The target is the biotinyl-binding domain of human acetyl-CoA carboxylase 2.

Target sequence: FEKENDPTVLRSPSAGKLTQYTVEDGGHVEAGSSYAEMEVMKMIMTLNVQERGRVKYIKRPGAVLEAGCVVARLE

Starting minibinder sequence: SARDLIRELERRAPNMSIDEAIRFLRENRGKYEYAEQIIAAVEEYKRKIGSMSPDDRSDFLEEHLKKLPDSEDARRIFMAVMFNLLQRALR

The predicted pose of the binder on its target:
């Protein structure tokens, strides 16, 4: 597996469903900001970035997410 | 109140360590239901995180959330804390 936590690889912490992104594809985010929302156990939870950068989409809204799967990348 | 606590958690939880989260939950015990159960779950997570796979972490959320009965506020507090702790562990 990849060498340690790569802050440019944005993973889902749990199983659920990606409902929407909160920034545009290629959009800029600051550290600590949300980049997407997902549904987990019928609750909407935010996915956040730890570093600033530009978000590049990988999964599409509506996608079923597994724990640890890659949702997006930071560039 | 529980609503005020949820607002504060939503703002702060992305940057809380496990110990900070436990301290926050303990300091605010009188403001939400199921406080001891939620605190115990976070303490259990602290003991077990080093041995949990990503699937184990997701199962942990699901199992403990099911044990919080009909309190929407308690479930939101639990998830605001635990989802962010799990998100940090992936990094």
């Amino acid at each position: 597996f990849e060498k340690e936590n790569d802050p440019t690889v944005l993973r889902s912490p749990s199983a659920g469903k990606l409902t929407q992104y909160t920034v545009e594809d290629g959009g800029h985010v600051e550290a600590g900001s949300s980049y997407a929302e997902m549904e987990v156990m019928k609750m909407i939870m935010t996915l956040n970035v730890q570093e600033r950068g530009r978000v590049k989409y990988i999964k599409r809204p509506g996608a079923v997410l597994e724990a640890g799967c890659v949702v997006a990348r930071l560039e | 109140s529980a609503r005020d606590l949820i607002r504060e958690l939503e703002r702060r939880a992305p940057n809380m360590s496990i110990d900070e989260a436990i301290r926050f939950l303990r300091e605010n015990r009188g403001k939400y239901e199921y406080a001891e159960q939620i605190i115990a779950a976070v303490e259990e997570y602290k003991r077990k995180i080093g041995s949990m796979s990503p699937d184990d972490r997701s199962d942990f959320l699901e199992e403990h959330l099911k044990k919080l009965p009909d309190s929407e506020d308690a479930r939101r507090i639990f998830m605001a804390v635990m989802f962010n702790l799990l998100q940090r562990a992936l990094r």

All structures and effects on binding described here are computed predictions, not laboratory measurements.

The first candidate carries Ser58→Glu in binder helix 4, and predicted affinity is about the same as for the starting design, the initial baseline. Both side chains hydrogen-bond to the backbone of target Ala15. Glutamate also hydrogen-bonds to target Ser14 and reaches target Met41, but binder Glu62 loses its own contact with that methionine. Gains and losses may cancel, and serine stays.

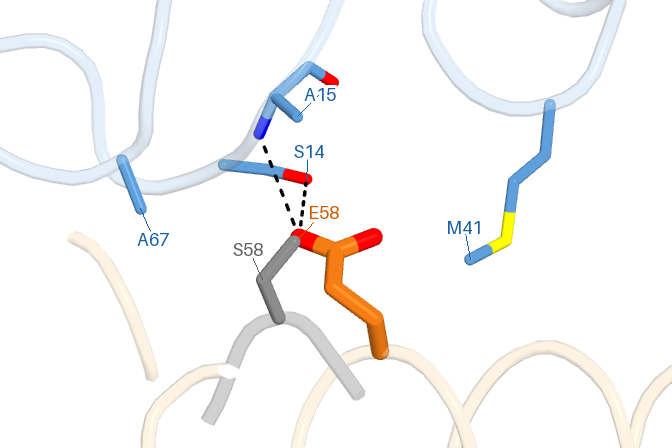
Ser58→Glu, with the old side chain gray, the new one orange, and target Ser14, Ala15, Met41 and Ala67 blue. Only one of the repeated predictions is pictured each time, with dashes for its possible hydrogen bonds; the text counts only contacts that most of the models share.

Phe83→Leu, in helix 5, is predicted to weaken binding. The phenylalanine ring lies against a hydrophobic patch formed by target Pro13, Met38, Met45 and Leu47. The smaller leucine reaches only Pro13 and Met45, probably leaving the patch underfilled. The baseline is unchanged.

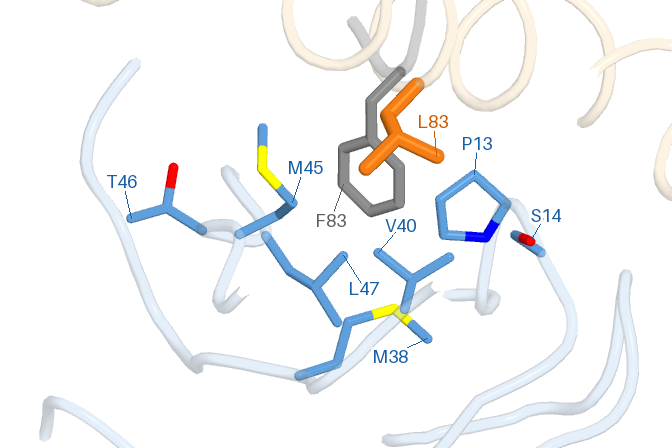
Phe83→Leu beside target Pro13, Met38, Met45 and Leu47.

With Phe83→Tyr, predicted affinity also falls. Tyrosine retains most of the ring's contacts, trades target Met38 for Val40 and hydrogen-bonds to target Ser14. That bond may not repay the cost of fitting a polar hydroxyl into largely nonpolar surroundings, so phenylalanine remains.

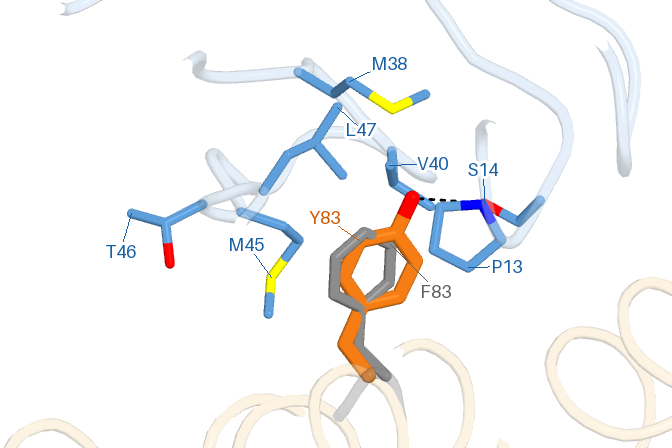
Phe83→Tyr among target Pro13, Ser14, Met38, Val40, Met45 and Leu47.

The next candidate pairs Gln87→Trp in helix 5 with Arg91→His at the binder's C terminus, and is predicted to strengthen binding greatly. Tryptophan preserves glutamine's contact with target Pro13 and its hydrogen bond to the Asn48 backbone, while giving up target Thr46 and Leu47 for Gln50. Histidine exchanges arginine's hydrogen bonds to target Asn5 and Asn48 for bonds to Arg11 and Gln50. Binder Lys66 and Leu86 also settle against target Met41 and Pro13, respectively. The broad indole ring may bury more surface, but this comparison cannot divide the credit. Both mutations enter the baseline.

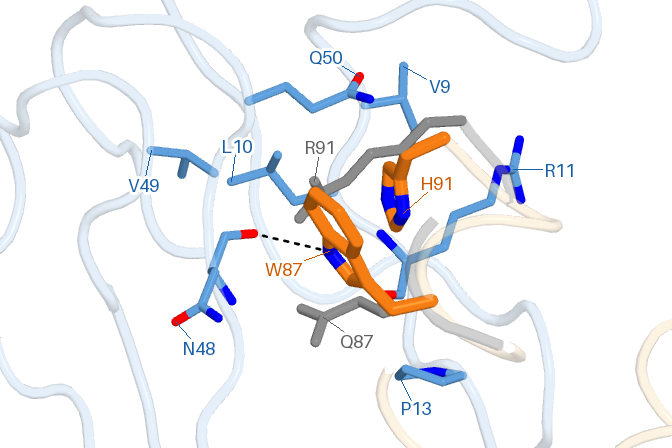
Gln87→Trp and Arg91→His with target Arg11, Pro13, Asn48 and Gln50.

Combining Ala13→Ser with Trp87→Gln makes predicted affinity fall sharply. Binder position 13, in helix 1, has no lasting contact with the target in either form. Glutamine resumes its earlier interactions, while binder Ser58 loses target Ser14 and Ala15, and binder Lys66 loses target Met41. Removal of the indole is a plausible cause, although the new serine could also affect the binder's fold. Neither mutation is kept.

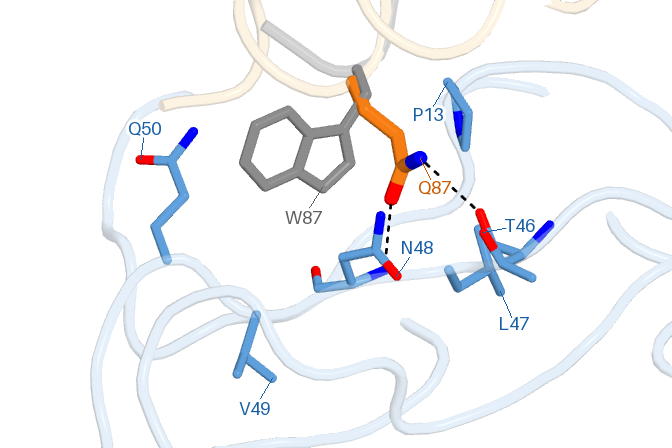
Trp87→Gln near target Pro13, Thr46, Leu47, Asn48 and Gln50.

Asp55→Lys, in helix 4, is predicted to strengthen binding. Either residue only grazes target Ala67, so the contacts do not explain the gain. Reversing the charge might improve longer-range electrostatics or interactions within the binder. Lys55 joins the baseline.

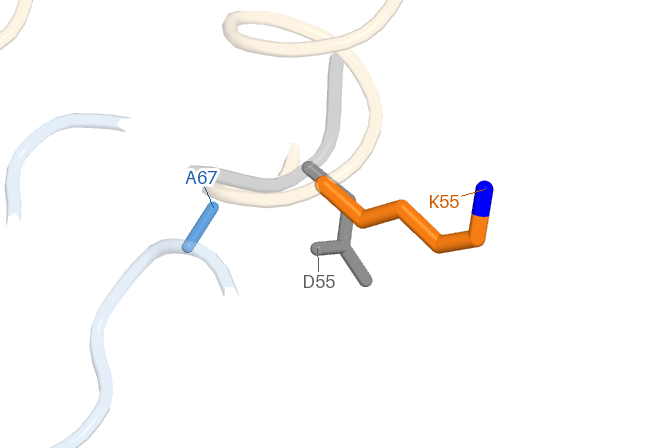
Asp55→Lys next to target Ala67.

When Pro54→Tyr in helix 4 accompanies Leu90→His in helix 5, predicted affinity falls. Tyrosine extends proline's contact with target Ala67 to Arg11 and Gly68. Histidine, however, abandons leucine's packing against target Arg11, Pro13 and Gly68 and hydrogen-bonds to target Asn5, while binder His91 lets go of target Arg11. Losing the nonpolar leucine may outweigh the added contacts, though neither mutation is tested alone. Both are set aside.

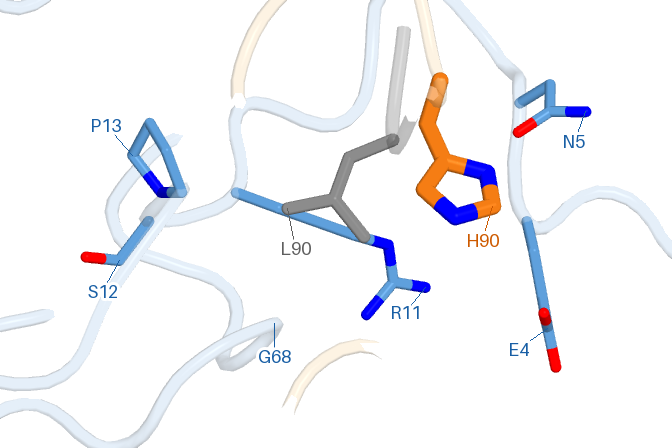
Leu90→His with target Asn5, Arg11, Pro13 and Gly68.

Arg75→Met and His91→Gln together are predicted to strengthen binding slightly. Position 75, in helix 5, merely brushes target Met43 before and after. Glutamine at 91 rests against target Gln50, without histidine's hydrogen bonds or its contact with target Arg11. These contacts offer no clear reason for the small gain, and the pair is carried forward as the new baseline.

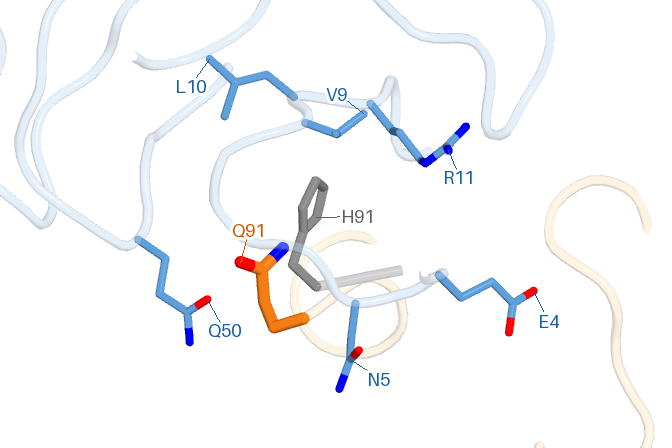
His91→Gln near target Arg11 and Gln50.

For Phe83→Ile with Trp87→Gln, predicted affinity falls steeply. The baseline phenylalanine touches target Pro13, Met38, Val40, Met45 and Leu47, of which isoleucine retains only Pro13 and Met45. Glutamine keeps the hydrogen bond to the target Asn48 backbone but loses Pro13. Removing both rings probably uncovers much of the hydrophobic surface, and the candidate is dropped.

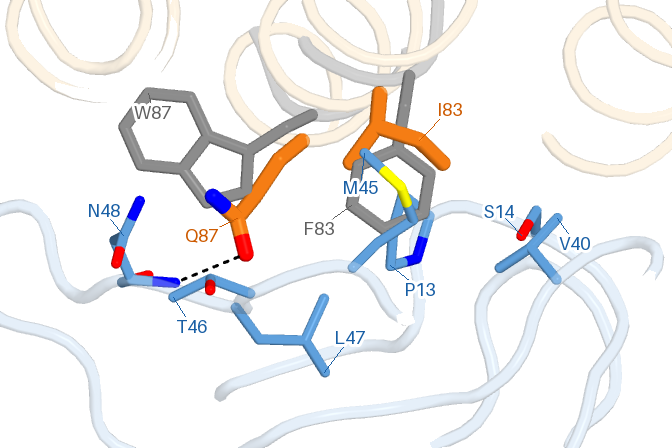
Phe83→Ile and Trp87→Gln facing target Pro13, Val40, Met45, Leu47 and Asn48.

Leu86→Met with Trp87→Gln leaves predicted affinity essentially level. In helix 5, methionine maintains leucine's contact with target Pro13 and adds Ser14. Glutamine lies against target Pro13 and Leu47 and hydrogen-bonds to the backbone of Thr46 and Asn48. The longer methionine may compensate for the missing indole, or tryptophan may matter less in this baseline, which stays as it is.

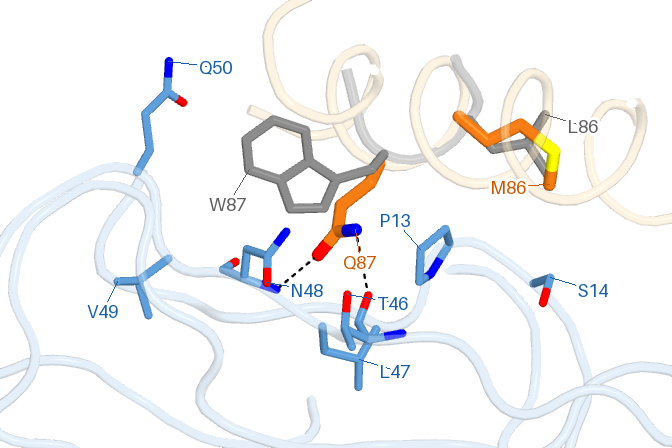
Leu86→Met and Trp87→Gln beside target Pro13, Ser14, Thr46, Leu47 and Asn48.

A candidate bearing Phe83→Tyr and Gln91→Thr is predicted to weaken binding greatly. The binder cannot be placed reliably on the target, so its new contacts cannot be interpreted. Tyrosine was already unfavorable alone and probably contributes, but the effect of replacing glutamine beside target Gln50 is unresolved. Neither mutation is adopted.

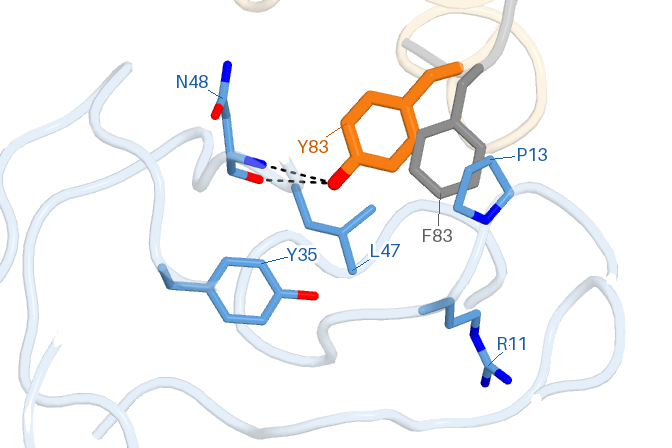
Phe83→Tyr, with the old binder superimposed on the new pose, near target Arg11, Pro13, Tyr35, Leu47 and Asn48.

Predicted affinity hardly moves with Met79→Gly and Trp87→Gln. The methionine, in helix 5, spans target Val40, Met41, Met43 and Met45, whereas glycine scarcely reaches the last two. Glutamine still meets target Pro13 and hydrogen-bonds to the backbone of Thr46 and Asn48. The contacts do not explain why so much packing can be lost at so little cost, a reminder that a well-packed residue need not be essential. The baseline is retained.

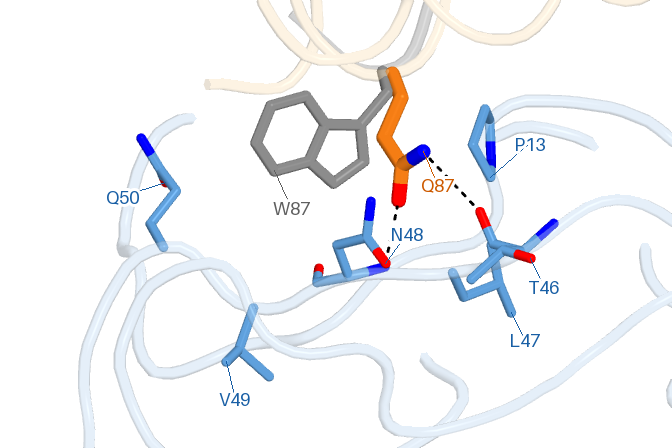
Trp87→Gln alongside target Pro13, Thr46 and Asn48.

Trp87→Thr alone is predicted to weaken binding slightly. The short threonine still touches target Pro13 but makes no hydrogen bond to the Asn48 backbone, and binder Phe83 loses target Leu47. Tryptophan and glutamine both reach that backbone, suggesting a modest benefit from a longer hydrogen-bonding side chain. Tryptophan stays.

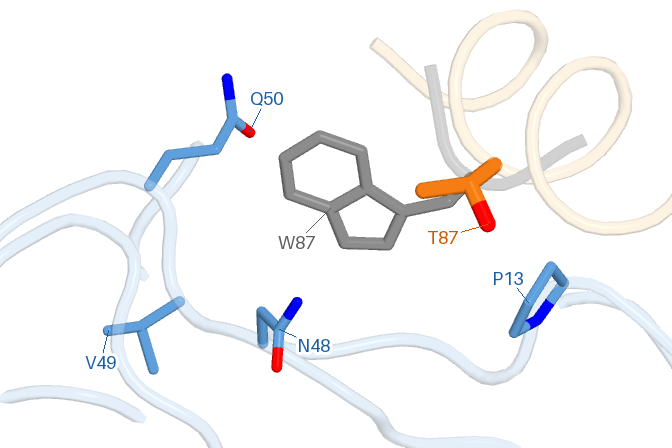
Trp87→Thr with target Pro13, Asn48, Val49 and Gln50.

With Phe83→Ile by itself, predicted affinity falls sharply. No dependable binding arrangement emerges, so the explanation rests on what is removed: a short, β-branched side chain probably cannot replace a flat ring across the target's hydrophobic patch. This mutation could account for much of the earlier loss when it was paired with Trp87→Gln, and it is rejected.

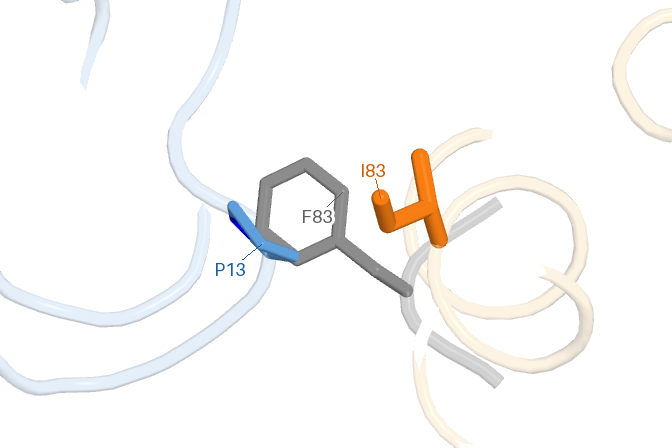
Phe83→Ile near target Pro13, with the old binder superimposed on the new pose.

The best design overall carries Asp55→Lys, Arg75→Met, Gln87→Trp and Arg91→Gln. It is predicted to bind far more strongly than the starting design, and its interface is modelled with confidence.

Final sequence: SARDLIRELERRAPNMSIDEAIRFLRENRGKYEYAEQIIAAVEEYKRKIGSMSPKDRSDFLEEHLKKLPDSEDAMRIFMAVMFNLLWRALQ

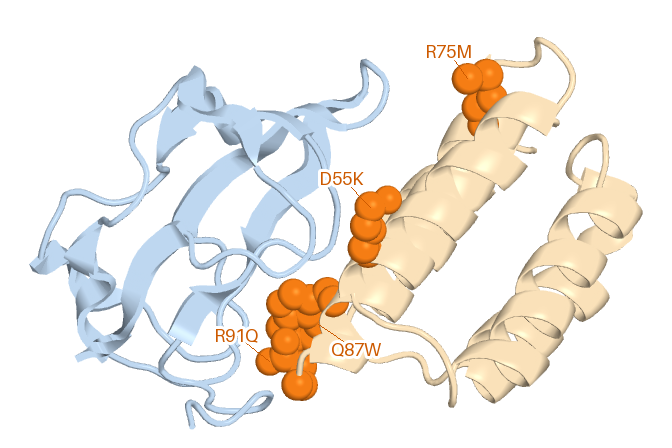
The whole final complex, with the target pale blue, the binder pale orange and side chains that differ from the start as orange spheres.

The predictions favor a binder whose helix 5 covers the hydrophobic surface around target Pro13, Met38, Val40, Met45 and Leu47. The clearest preference is phenylalanine at binder position 83, where leucine, isoleucine and tyrosine are best avoided. Position 87 suits a side chain that both touches target Pro13 and hydrogen-bonds to the Asn48 backbone. Tryptophan is the most consistent choice, although glutamine matches it in some combinations. Nonpolar residues at binder positions 86 and 90 complete the cover of target Pro13, and histidine at 90 is disfavored, at least alongside tyrosine at 54.

In helix 4, the favored design hydrogen-bonds from Ser58 to the target Ala15 backbone and sets Glu62, Leu65 and Lys66 against target Met41. The predictions also prefer lysine to aspartate at binder position 55, despite minimal contact. Binder Met75 and Gln91 are mildly favored as a pair, while Met79 appears more replaceable than its packing suggests.